# Designing an antibody Fv against a four helix bundle protein

Our target is a four helix bundle protein from Bacteroidota: MVWQKAIEFTKIILALTNEIKGHYRLLEQLEAAAASVPQNIAEGKGRVSTKEFIHFLYISRGSLYEAITVVLLLHNINLIDDNKLEELEGLGIEITKMLNSLISKERKKLLAD

Our starting binder, with heavy chain (HC) and light chain (LC) each numbered sequentially: VH: EVQLVESGGGLVQPGGSLRLSCAASGFTSSFVVDTWVRQAPGKGLEWVSYIGLSGVNKYYADSVKGRFTISRDNSKNTLYLQMNSLRAEDTAVYYCARQSLFVEFDNRYVWGQGTLVTVSS VL: DIQMTQSPSSLSASVGDRVTITCQASQDIDDLLNWYQQKPGKAPKLLIYDGDELQTGVPSRFSGSGSGTDFTFTISSLQPEDIATYYCQQNLNPPLTFGQGTKVEIK

Every structure here is computed, and every binding outcome is a prediction drawn from a modelled interface rather than a measurement.

## HC V to K at position 56; LC L to T at 32, D to H at 50, E to Y at 53

Per the model, these mutations probably impair recognition of the target. In the parent sequence, HC V56 rests on target L85, LC L32 on target K97, and LC D50 and E53 meet target K105 and K108. The variant has no reliable pose, and we cannot single out a cause.

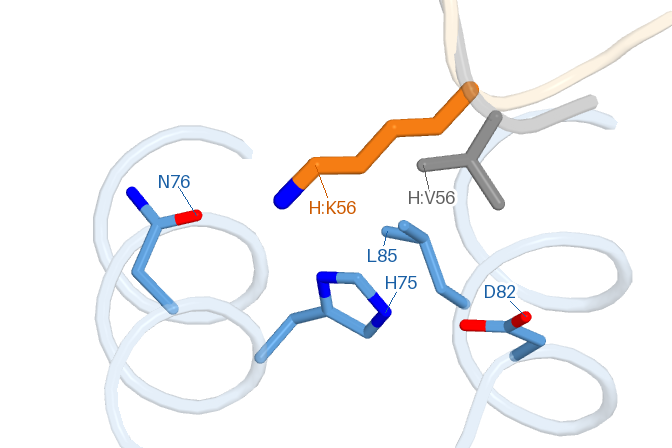
HC V to K at position 56, overlaid on the parent pose near target D82 and L85, with the old side chain gray, the new orange and target residues blue. The close-ups each come from a single predicted structure, whose polar contacts are dashed; the text counts only contacts that most of the models share.

## LC D to S at position 31

Swap in this serine and we get a binder predicted to be stronger. It keeps the hydrogen bond to target S101 but gives up the packing and salt bridge with target K105. Those contacts don't explain the gain. We carry the mutation forward.

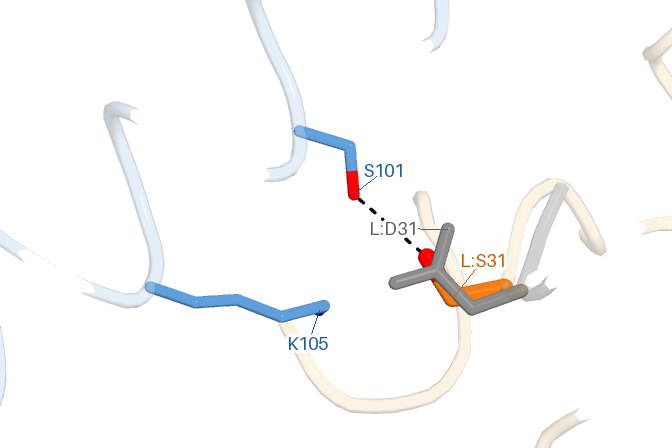
LC D to S at position 31, with target S101 and K105.

## LC D to K at position 50

For the lysine variant, the computed verdict is a severely impaired binder. LC D50 lies against target S101 and shares a backbone hydrogen bond with target K105. With lysine, no convincing pose emerges, plausibly because a long, positive side chain is unwelcome among the target's lysines.

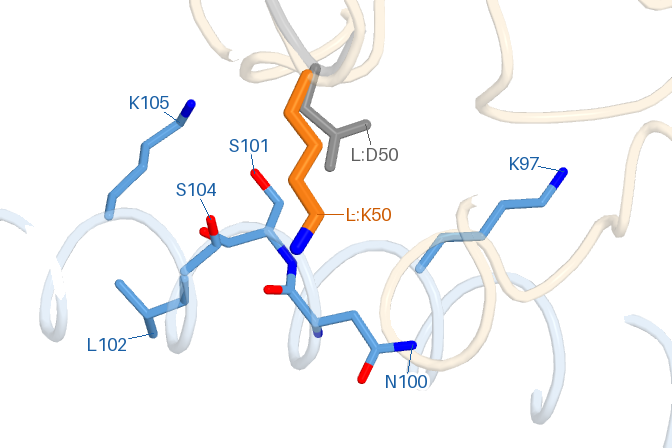
LC D to K at position 50, overlaid on the parent pose near target K97, S101 and K105.

## LC N to T at position 91

Following this mutation, the target is expected to be bound far worse than by the parent sequence. LC N91 hydrogen-bonds to target K97 through backbone and side chain. The variant cannot be placed with confidence; perhaps shorter, branched threonine misses the geometry asparagine provides.

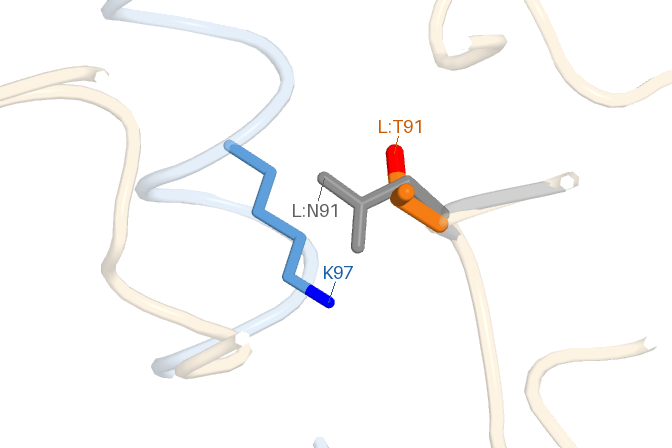
LC N to T at position 91, overlaid on the parent pose beside target K97.

## HC V to Y at position 56, N to D at 57, L to T at 101, F to Q at 102

The model suggests these mutations badly impair recognition. HC V56 touches target D82 and L85, while HC N57 hydrogen-bonds to target E86 and E89. HC L101 and F102 cover target K97, Y65, I68 and I93. The new pose is uncertain. Acid beside acid and lost hydrophobic packing are both suspects.

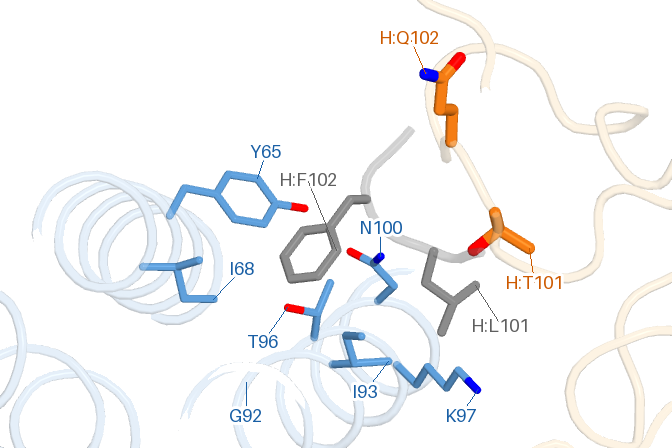
HC L to T at position 101 and F to Q at 102, overlaid on the parent pose near target Y65, I68, I93 and K97.

## HC L to H at position 53

Put histidine here and the binder ends up much weaker in the prediction, with no dependable pose. HC L53 makes a backbone hydrogen bond with target E89, which histidine could in principle keep, so the contacts leave this unexplained.

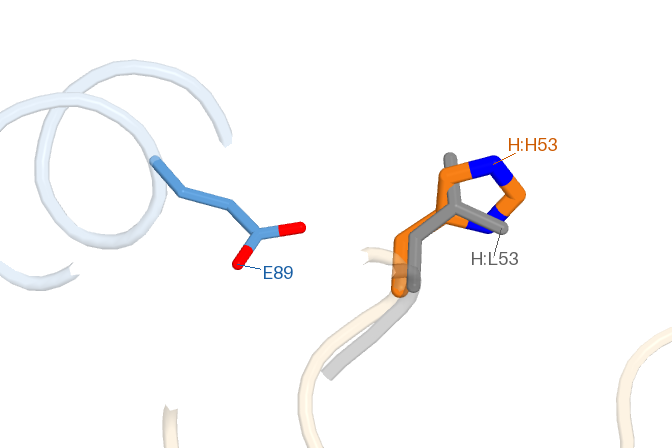
HC L to H at position 53, overlaid on the parent pose beside target E89.

## LC E to H at position 53

On this light-chain histidine, the modelled verdict is a heavy loss of binding. LC E53 hydrogen-bonds to target S104 and forms salt bridges with target K105 and K108. The variant's placement is doubtful. A ring may fit poorly among those lysines, so we cannot simply blame the lost charge.

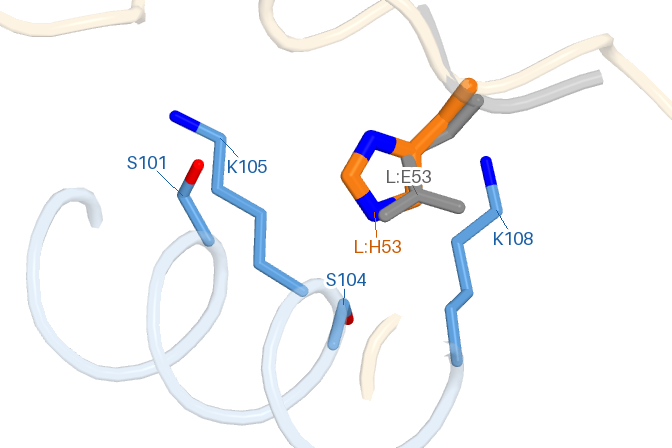
LC E to H at position 53, with target S104, K105 and K108.

## HC S to D at position 54

With aspartate here, we expect the target to be bound far worse. HC S54 hydrogen-bonds to target E89 through backbone and side chain. The variant finds no settled pose, probably because a hydroxyl donor gives way to a carboxylate that repels the glutamate.

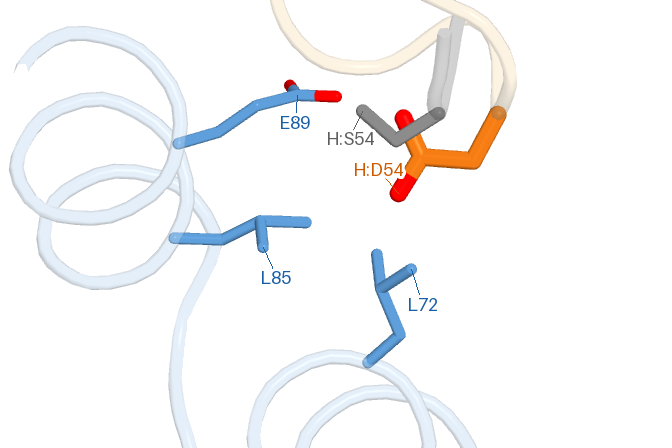
HC S to D at position 54, overlaid on the parent pose near target L85 and E89.

## HC S to V at position 54; LC D to L at 28, L to A at 32, D to T at 50

According to the model, this set probably damages recognition severely. It removes the HC hydroxyl serving target E89 and alters LC contacts with target M1, K97, S101 and K105. Without a trustworthy pose, we cannot apportion the loss.

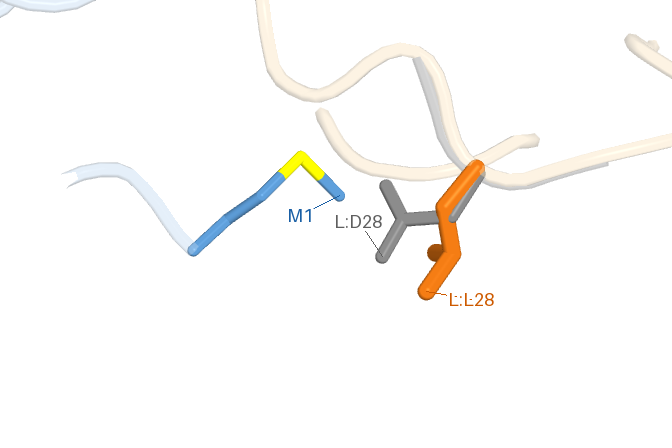
LC D to L at position 28, overlaid on the parent pose beside target M1.

## HC L to I at position 53, N to G at 57; LC D to V at 30, L to V at 32

Make these swaps and the predicted binder is much weaker. Both HC positions engage target E89, while LC D30 and L32 lean on target M98 and K97. No clear pose results. Glycine leaves no side chain facing target E86 and E89, which may contribute.

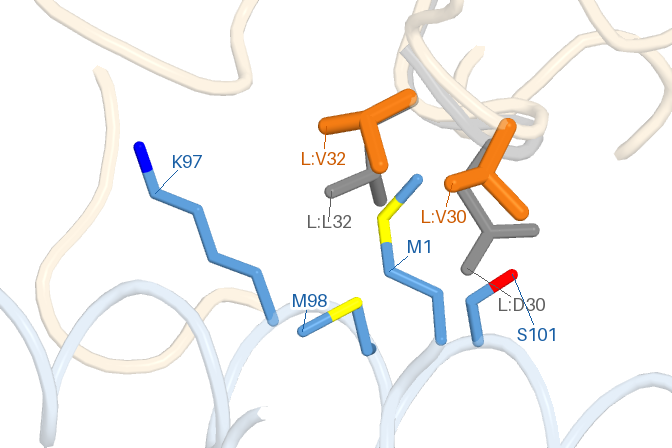
LC D to V at position 30 and L to V at 32, overlaid on the parent pose near target K97 and M98.

## HC G to P at position 55, Q to E at 99, E to D at 104; LC L to F at 96

For this variant, the computed verdict is a greatly improved binder. HC Q99 had no steady contact, but glutamate packs against target K97 and forms a salt bridge. HC positions 55 and 104 have no steady contact before or after, and LC position 96 still only grazes target K97.

Elsewhere, HC L53 settles onto target E89 and I93, and HC L101 gains a backbone hydrogen bond with target Y65. HC F102 leaves target I93, and LC E53 loses its bond to target S104. The salt bridge is an appealing explanation, but nothing isolates it. All four mutations join the parent sequence.

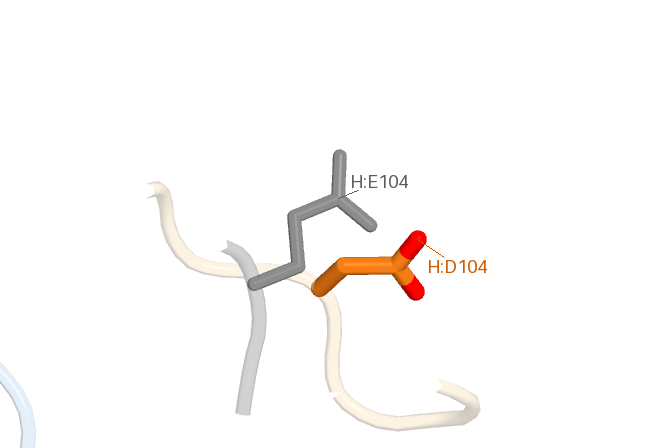
HC E to D at position 104, with the old binder overlaid on the new pose and no target residue close enough to draw.

## HC N to S at position 57, L to F at 101; LC D to E at 50

After these mutations, the target is predicted to be bound far worse. HC S57 keeps the hydrogen bond to target E89 but not the packing, and LC E50 preserves aspartate's contacts. HC F101 shifts from target K97 toward G92 and loses backbone bonds with target Y65 and N100. HC L53 also loses its packing. The larger ring may displace the loop.

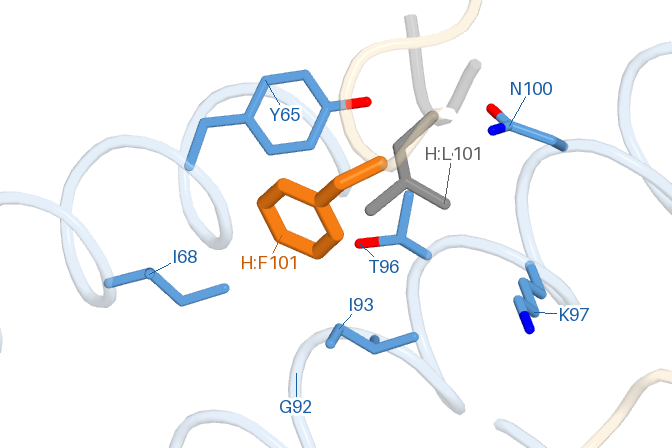
HC L to F at position 101, with target Y65, G92, I93, K97 and N100.

## HC N to V at position 57; LC L to V at 32, N to R at 93

Per the model, these mutations probably enhance recognition. HC V57 trades a hydrogen bond to target E89 for broader packing across target L85, E86 and E89. LC V32 keeps target K97 but releases M98. LC R93 turns a hydrogen bond with target E94 into a salt bridge, despite the like charge of target K5 nearby. The packing and charge pairing may outweigh the losses, which include the bond between LC S31 and target S101. We keep all three.

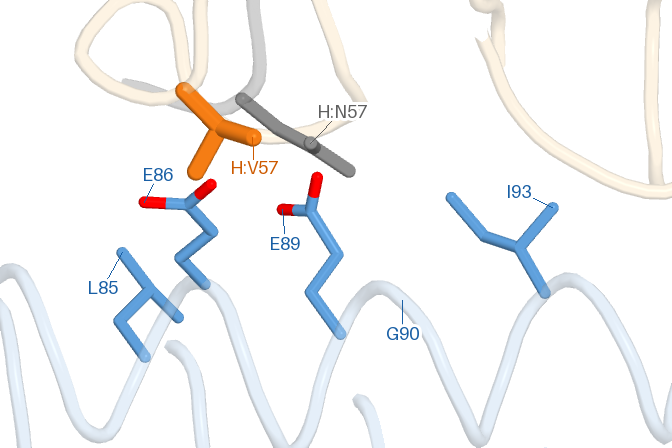
HC N to V at position 57, with target L85, E86 and E89.

## LC E to T at position 53

Swap in threonine and predicted binding stays about level with the parent sequence. A hydrogen bond replaces the salt bridge to target K108, while HC F31 picks up target T69 and L72, and HC F102 reaches target I68. Negative charge therefore seems dispensable here. The parent sequence keeps its glutamate.

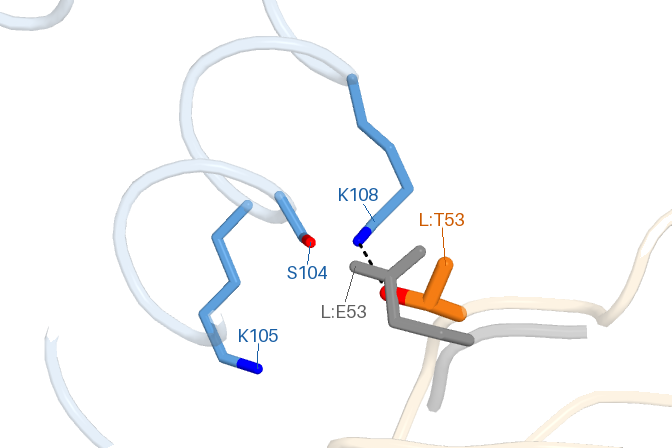
LC E to T at position 53, with target S104, K105 and K108.

## HC L to Y at position 53; LC D to Y at 30, D to A at 52

This variant's modelled verdict is a much poorer binder. HC Y53 keeps its backbone bond but packs against target L72 instead of E89 and I93. LC Y30 adds contact with target M1. LC A52 gives up the salt bridge to target K105 and the backbone bond with K108, and LC D50 loses its bond with target K105. The new contacts apparently cannot compensate.

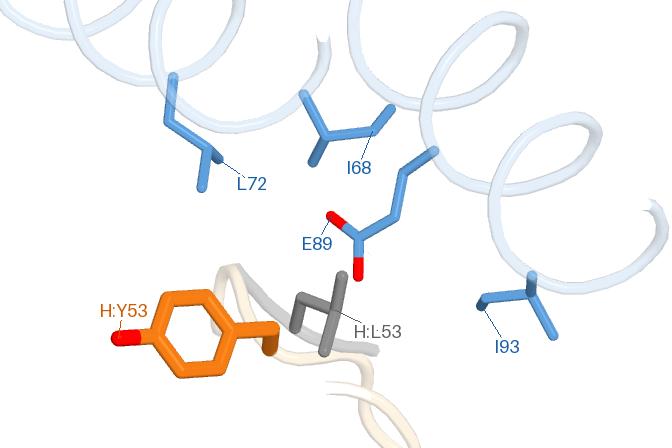
HC L to Y at position 53, with target L72, E89 and I93.

## HC L to F at position 101, F to I at 102; LC N to E at 91, L to D at 92

Following these mutations, we expect far worse binding than with the parent sequence. The HC pair contacts target Y65, I93, K97 and N100, LC N91 bonds with target K97, and LC L92 rests on target E94. The new pose is unreliable. Loop distortion and aspartate facing target E94 are both possible causes.

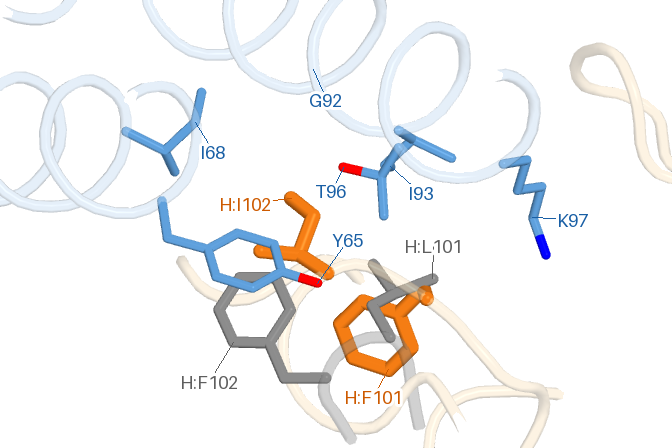
HC L to F at position 101 and F to I at 102, with target Y65, I68, I93 and K97.

## What this target wants

The best design, predicted to bind far better than the start, combines HC P55, V57, E99 and D104 with LC S31, V32, R93 and F96: VH: EVQLVESGGGLVQPGGSLRLSCAASGFTSSFVVDTWVRQAPGKGLEWVSYIGLSPVVKYYADSVKGRFTISRDNSKNTLYLQMNSLRAEDTAVYYCARESLFVDFDNRYVWGQGTLVTVSS VL: DIQMTQSPSSLSASVGDRVTITCQASQDIDSVLNWYQQKPGKAPKLLIYDGDELQTGVPSRFSGSGSGTDFTFTISSLQPEDIATYYCQQNLRPPFTFGQGTKVEIK

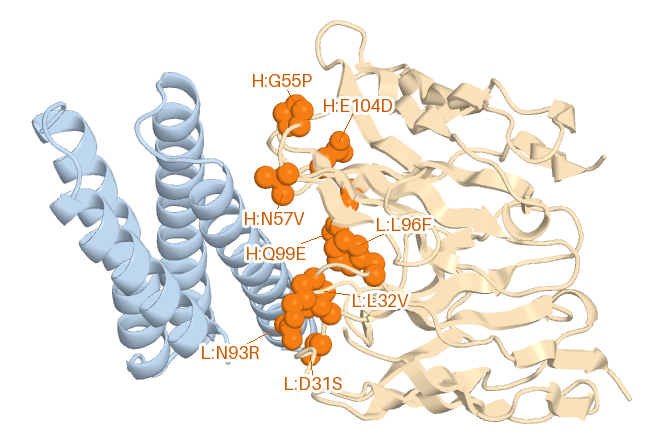
The final complex, target pale blue and binder pale orange, with side chains that differ from the start as orange spheres.

The predictions favor surrounding target K97 with an acid at HC 99, asparagine at LC 91, and aliphatic side chains at HC 101 and LC 32. Around target Y65, E89 and I93, they favor HC L53, V57, L101 and F102, plus a small, neutral hydrogen-bond donor at HC 54. Target E94 suits LC L92 and R93, while target K105 and K108 suit aspartates at LC 50 and 52 and glutamate or threonine at LC 53. Several of these preferences rest on grouped mutations.

The predictions argue against aspartate at HC 54, lysine at LC 50, threonine at LC 91, histidine at position 53 of either chain and, more tentatively, phenylalanine at HC 101. Nor do they reward every salt bridge: at LC 31, they prefer serine.